Engineer: The target is an antitoxin Xre/MbcA/ParS-like toxin-binding domain-containing protein from Cytophagales.

Target sequence: MATISQPPAQGSSPASARRRVTQPAGPAKTAYQPQRATSFAIIEQAQKGVPTQQVDQLAELLGISFKEMAIVLQVAERTLHRFRSEGQLDQQTSERLLLLENLTAHGLLVFDGRAEALADWLRYPLRELKGQAPLQWLNTISGFSLVDDVLTRIEYGVYS

Starting binder: MEYEEKLEKVFEEAKKKAKTKEEKKKLAHKLMFLAFYLIGENPGVAKLIIRFANKLEDEVEAQ

In silico complex, binder last:
Amino acid sequence: MATISQPPAQGSSPASARRRVTQPAGPAKTAYQPQRATSFAIIEQAQKGVPTQQVDQLAELLGISFKEMAIVLQVAERTLHRFRSEGQLDQQTSERLLLLENLTAHGLLVFDGRAEALADWLRYPLRELKGQAPLQWLNTISGFSLVDDVLTRIEYGVYS
Amino acid sequence: MEYEEKLEKVFEEAKKKAKTKEEKKKLAHKLMFLAFYLIGENPGVAKLIIRFANKLEDEVEAQ
Repeated sequence: MATISQPPAQGSSPASARRRVTQPAGPAKTAYQPQRATSFAIIEQAQKGVPTQQVDQLAELLGISFKEMAIVLQVAERTLHRFRSEGQLDQQTSERLLLLENLTAHGLLVFDGRAEALADWLRYPLRELKGQAPLQWLNTISGFSLVDDVLTRIEYGVYS
Repeated sequence: MEYEEKLEKVFEEAKKKAKTKEEKKKLAHKLMFLAFYLIGENPGVAKLIIRFANKLEDEVEAQ
């Protein structure tokens, strides 16, 4: 059975698996829940700039480090620290974060809301990705589409 | 599909042998990583394994 915890030693992940993220927090508070978005919505949100707080929320959910997040966002760690003090990302960084958020929402759907399974998967080497883990491909824009295509094949594989 | 029913039967038999909460967690974990391994060659089987592993985790969490 998949556990809610991450297997030790797999991919040397620094973060253990998390509780399901689709369950609401207590009645007075709504937990962070990534949402799928159309390309038009992503473009519009990126042009406004995304609050830097979403970087930390998404990193915690996926069990990725600040350094790994900086690589996905294609900024130096120093730049990402500056965005934290400013409170808002620039347009290009915002778009990459929104692409990652969109991919995360799809991954949670595929894994029935189990963030730990998605986090484990992101670090698991896949033959269809040339023996690299999905996370390793997310340093390019095309990589988001490549990884999302794998999630789609899982989502619909039983009925295709 | 016929293989879907056969796989579910195999998984239910394995579940019967995992008697403790910890054994069920270990089975779910093993099944999830098996699914990761199979995604490229058989995404349909991988999806079935993911579903069963998650159901087992839900049962363990409900205890």

Analyst: All structures and outcomes here are computed, so they are plausible but unmeasured.

Engineer: Binder Lys25 in helix 2 and Ala53 in helix 3 make no steady target contact. True or false: K25Q+A53E would outperform the starting design.

Analyst: False, it is predicted to bind far worse. It finds no reliable pose, which the original contacts don't explain.

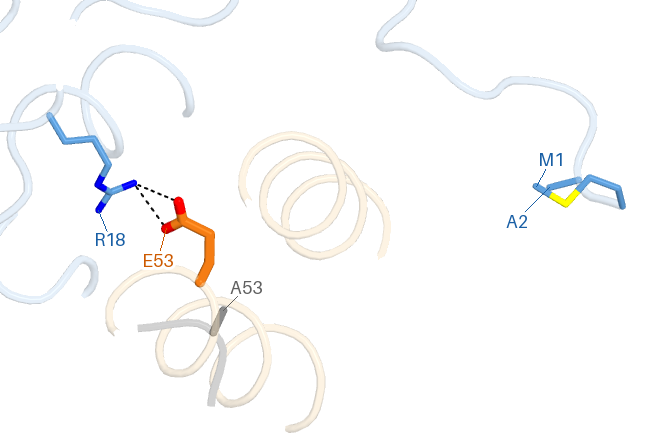
A53E near target Met1, Ala2 and Arg18, with the old side chain gray, the new orange and target residues blue. The close-ups each come from a single predicted structure, whose polar contacts are dashed; a bond that most other predictions lack is treated as absent in the text.

Engineer: Is K15Q+A28M+F36L+E57Q worth it? Lys15 and Ala28 are free of the target. Phe36, in helix 2, packs against target Phe111, Asp120, Trp121 and Tyr124, and Glu57 against target Arg114.

Analyst: Probably not; predicted binding falls sharply, with no settled pose. Leucine may underfill that aromatic patch, though the other mutations could contribute.

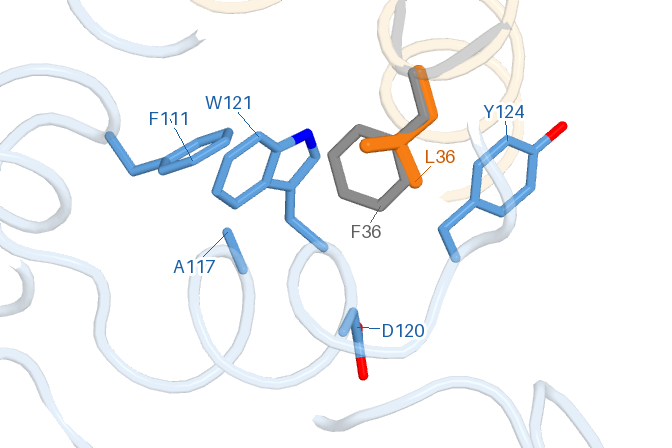
F36L among target Phe111, Asp120, Trp121 and Tyr124.

Engineer: How does M1L+K15D+K30V+E61W change affinity? Only Glu61, in helix 3, has a steady contact, a salt bridge to target Arg114.

Analyst: It lowers predicted affinity and leaves the pose uncertain. Tryptophan cannot form that bridge, which is one possible cause.

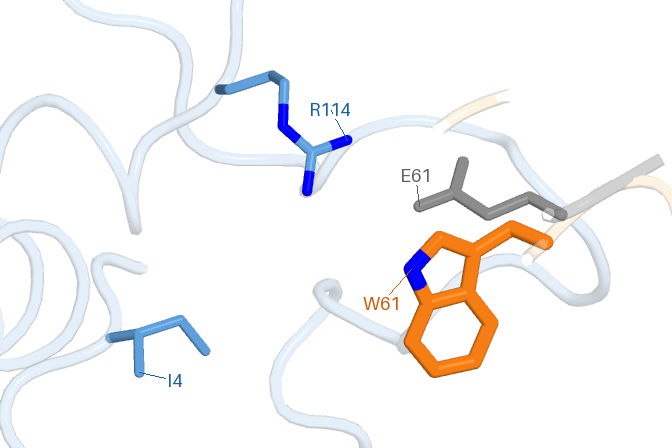
E61W near target Ile4 and Arg114.

Engineer: How would binding shift with K24R+A28L? Neither helix 2 position holds a target contact.

Analyst: It would likely weaken greatly, with no dependable pose. The contacts offer no reason, though both variants enlarging Ala28 fare badly, so space there may be tight.

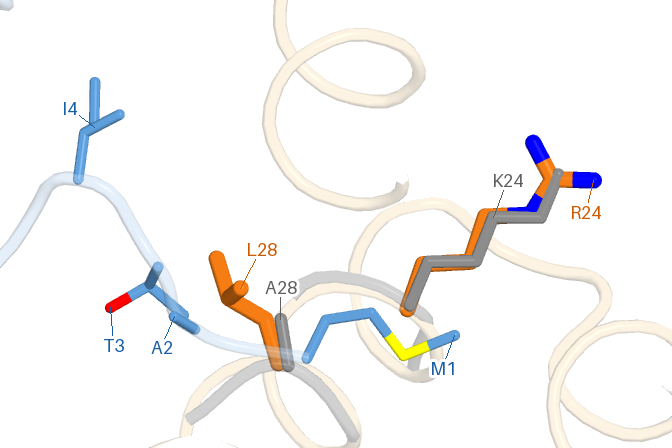
A28L and K24R near target Met1, Ala2, Thr3 and Ile4.

Engineer: Lys47, in helix 3, lies against target Ile154, Glu155 and Val158 and hydrogen-bonds to Glu155's backbone. Glu61 pairs with target Arg114. Judge K47Y+E61V: does binding drop?

Analyst: Yes, predicted binding drops, and no clear pose emerges. Tyrosine may not reproduce lysine's hydrogen bond, and valine has no charge to offer the arginine.

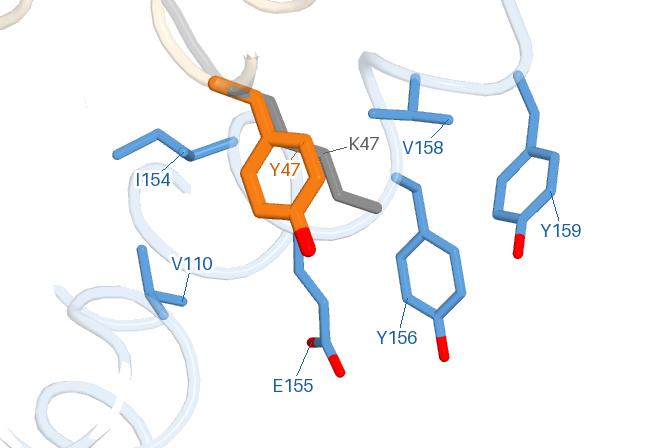
K47Y near target Ile154, Glu155, Val158 and Tyr159.

Engineer: In helix 2, His29 has no steady partner, and Gly40's backbone hydrogen-bonds to target Glu128. True or false: H29K+G40D would outperform the incumbent.

Analyst: True, it is predicted to bind better and becomes the incumbent. The pose shifts, and Lys29 forms salt bridges with target Glu116 and Asp120. Asp40 hydrogen-bonds to the backbone of target Arg127 and Glu128 and pairs with Arg127's charge. Binder Tyr37 gains a backbone hydrogen bond to that arginine, while Ile39 leaves target Trp121. The new polar contacts plausibly outweigh having Asp40 near the like-charged Glu128.

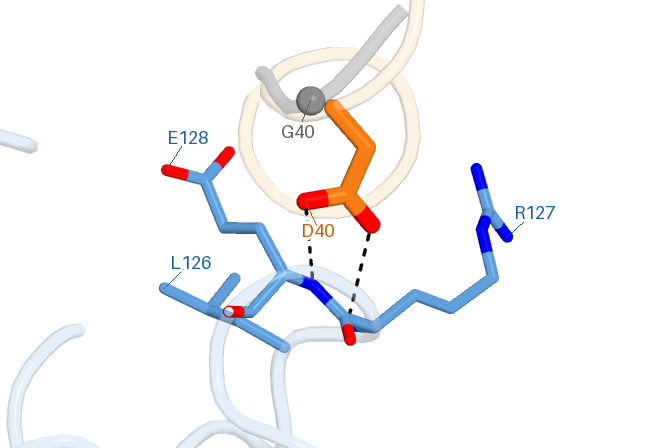
G40D beside target Leu126, Arg127 and Glu128.

Engineer: Phe33, in helix 2, rests on target Asp120 and Tyr124, and Glu57, in helix 3, on target Arg114. Is F33N+E57F worth trying?

Analyst: Probably not; binding is predicted to fall. Asn33 only grazes target Tyr124, and Phe57 still lies on Arg114. Binder Asn54 gains a hydrogen bond to that arginine, but Lys29 loses its salt bridges, which may contribute to the decline.

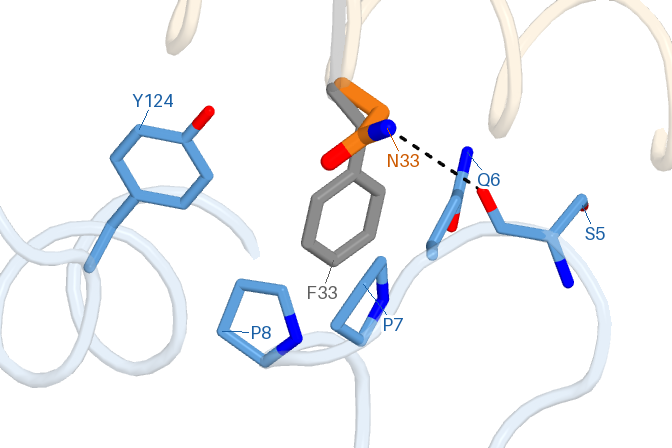
F33N near target Ser5, Gln6, Pro7, Pro8 and Tyr124.

Engineer: How does F36K+E41L change affinity? Phe36 occupies the target's aromatic patch, and Glu41 forms a salt bridge with target Arg127.

Analyst: It probably lowers it severely, and no trustworthy pose remains. Putting a charge among aromatic rings and removing an ion pair could each hurt.

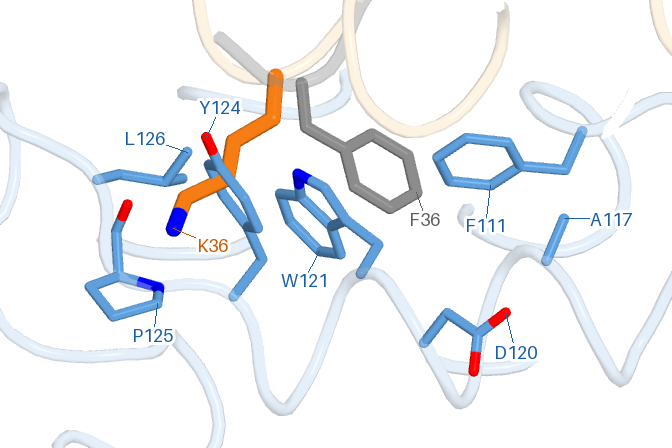
F36K among target Phe111, Asp120, Trp121 and Tyr124.

Engineer: How would binding shift with F33N+N54S? Phe33 contacts target Asp120 and Tyr124. Asn54, in helix 3, hydrogen-bonds to target Asp112 and Phe111's backbone, and leans on Arg114.

Analyst: It would probably strengthen, making this the incumbent. Asn33 has no steady contact, while Ser54 hydrogen-bonds to target Asp112 and Arg114. Binder Asp40 gains packing on target Leu126, and Pro43 on Arg153. The binder loses its salt bridges from Lys29 to Glu116 and from Asp40 to Arg127, and Tyr37's hydrogen bond. F33N also appears in a losing variant, so serine's compact fit against the loop is the likelier explanation, though it is never tested alone.

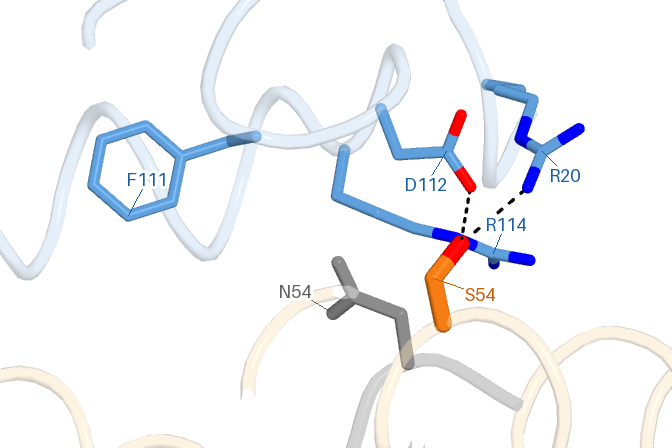
N54S beside target Arg20, Phe111, Asp112 and Arg114.

Engineer: Phe36 now also touches target Ala117, and Glu61 still bridges to target Arg114. Judge F36V+E61R: does binding drop?

Analyst: Yes, steeply in the prediction, with no convincing pose. Valine likely leaves a gap, and the new arginine could repel the target's.

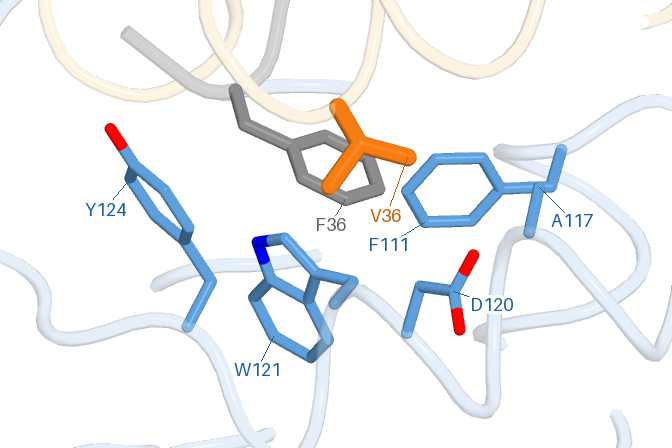
F36V among target Phe111, Ala117, Asp120, Trp121 and Tyr124.

Engineer: Lys29 pairs with target Asp120, and Glu57 rests on target Arg114. True or false: K29R+E57K would outperform the incumbent.

Analyst: False, it is expected to underperform badly. The pose moves, Arg29 has no steady partner, and Lys57 bridges to target Glu116, which also lies near binder Glu61's like charge. Binder Tyr37 regains its hydrogen bond, but Met32 leaves target Phe111, and Asp40 loses Leu126 and Arg127's backbone. The new bridge apparently cannot repay those losses.

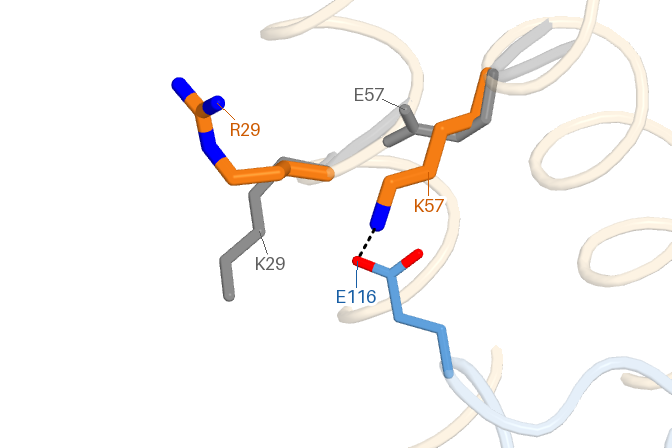
E57K and K29R, with target Glu116.

Engineer: Is K29Y+F36M+G44A+E57K worth it? Lys29 pairs with target Asp120, Phe36 fills the aromatic patch, Gly44 brushes target Gly157 and Val158, and Glu57 meets target Arg114.

Analyst: Probably not; a large loss is predicted, and the pose is unresolved. Methionine is hydrophobic but lacks a flat ring, which may matter here. Lys57 beside the target's arginine is another suspect.

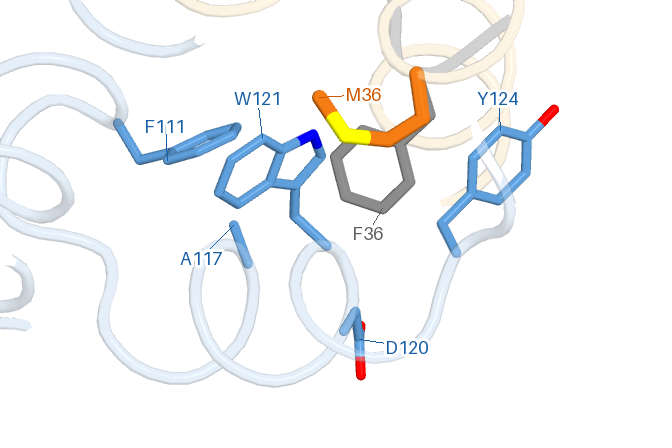
F36M among target Phe111, Ala117, Asp120, Trp121 and Tyr124.

Engineer: How does F36N+I39A+D58F+E61R change affinity? Phe36 sits in its patch, and Ile39 contacts target Trp121 and Ile154. Asp58 bridges to target Arg20 and Arg114, and Glu61 to Arg114.

Analyst: Predicted affinity plunges, with no credible pose. The variant strips hydrophobic bulk from helix 2 and acidic partners from helix 3, and either could suffice.

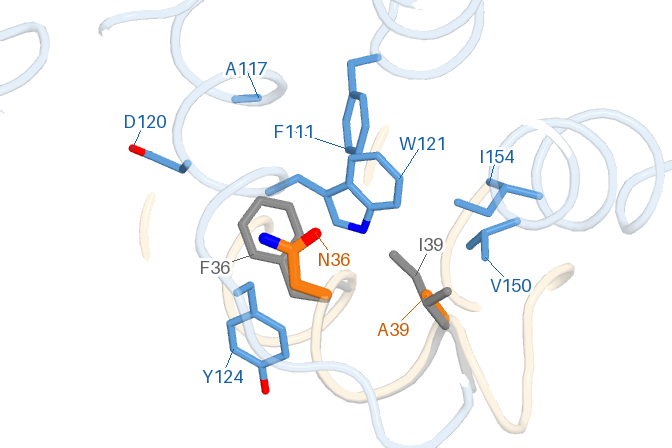
F36N and I39A near target Phe111, Trp121, Tyr124 and Ile154.

Engineer: How would binding shift with Y37K+P43A? Tyr37 skims target Tyr124, and Pro43, opening helix 3, packs against target Arg153 and Ile154.

Analyst: It would probably not shift, so the incumbent stays. Lys37 still skims Tyr124, and Ala43 settles against target Gly157. Both positions seem to tolerate some change.

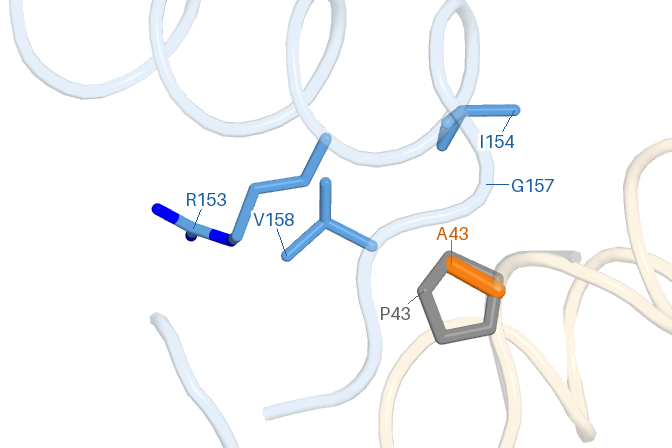
P43A beside target Arg153, Ile154, Gly157 and Val158.

Engineer: Lys25 has no steady contact, Tyr37 skims target Tyr124, Ile39 meets target Trp121 and Ile154, and Glu57 lies on target Arg114. Judge K25E+Y37K+I39V+E57F: does binding drop?

Analyst: No, predicted binding climbs, and this becomes the incumbent. Glu25 just reaches target Arg18, Lys37 grazes Tyr124, Val39 packs against Leu126 and Ile154, and Phe57 lies on Arg114. Binder Lys29 loses its bridge to target Asp120. Valine may fit more snugly, and an aromatic ring can stack on arginine, but E57F also appears in a losing variant, and no mutation is isolated.

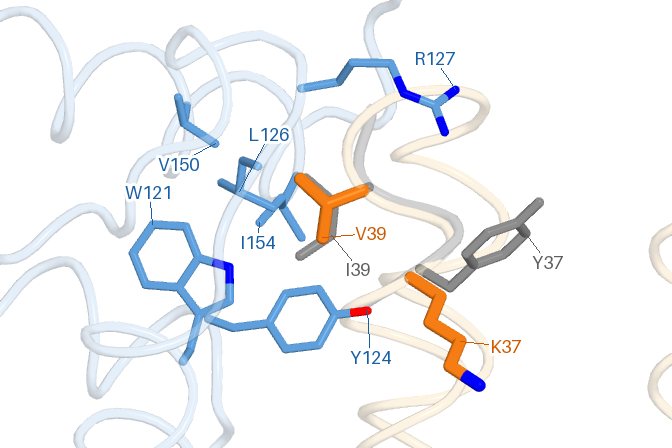
I39V and Y37K near target Trp121, Tyr124, Leu126 and Ile154.

Engineer: Glu2 and Val10, in helix 1, make no lasting target contact. True or false: E2S+V10G would outperform the incumbent.

Analyst: False, the two are predicted to tie, so the incumbent stays. Neither new residue engages the target, which probably explains it.

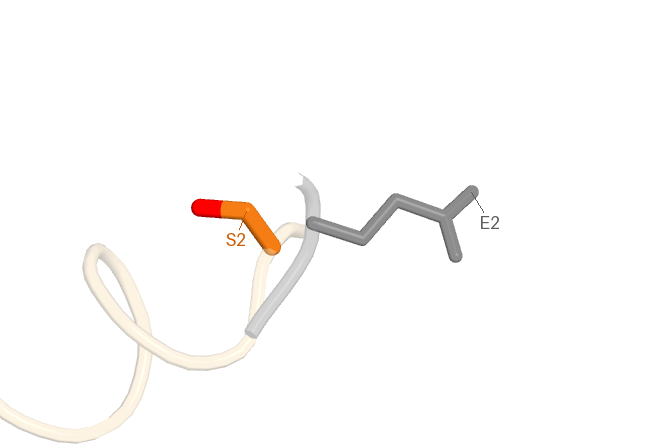
E2S, with no target residue close enough to draw.

Engineer: Which design is best overall?

Analyst: The one carrying K25E+H29K+F33N+Y37K+I39V+G40D+N54S+E57F. It is predicted to bind far better than the start, with a confidently modelled interface.

Final binder: MEYEEKLEKVFEEAKKKAKTKEEKEKLAKKLMNLAFKLVDENPGVAKLIIRFASKLFDEVEAQ

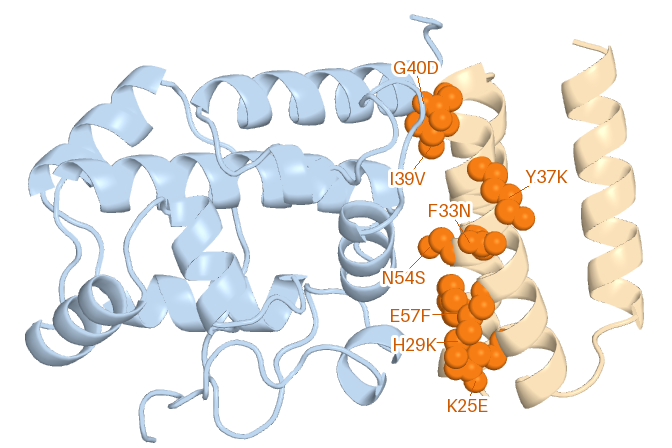
The final complex, with the target pale blue, the binder pale orange and side chains that differ from the start as orange spheres.

Engineer: What does this target want from a binder?

Analyst: The predictions favor a hydrophobic center with polar flanks. Binder Phe36 covers target Phe111, Trp121 and Tyr124, supported by Met32 and Ile50 on Phe111 and Val39 on Leu126 and Ile154.

On one flank, they favor acidic residues at binder positions 40 and 41, with Asp40 bonding to the target's backbone at Arg127 and Glu128, and Glu41 pairing with Arg127. Nearby, binder Asn42 hydrogen-bonds to target Tyr159, and Lys47 to Glu155's backbone. On the other flank, target Arg114 is met by a small hydrogen-bonding Ser54, aromatic Phe57 and acidic Asp58 and Glu61, with Ser54 and Asp58 also reaching target Arg20.

They disfavor replacing Phe36 or Glu61, enlarging Ala28, and placing positive charges at binder positions 57 or 61. Every such variant is predicted to bind worse, though each also carries other mutations.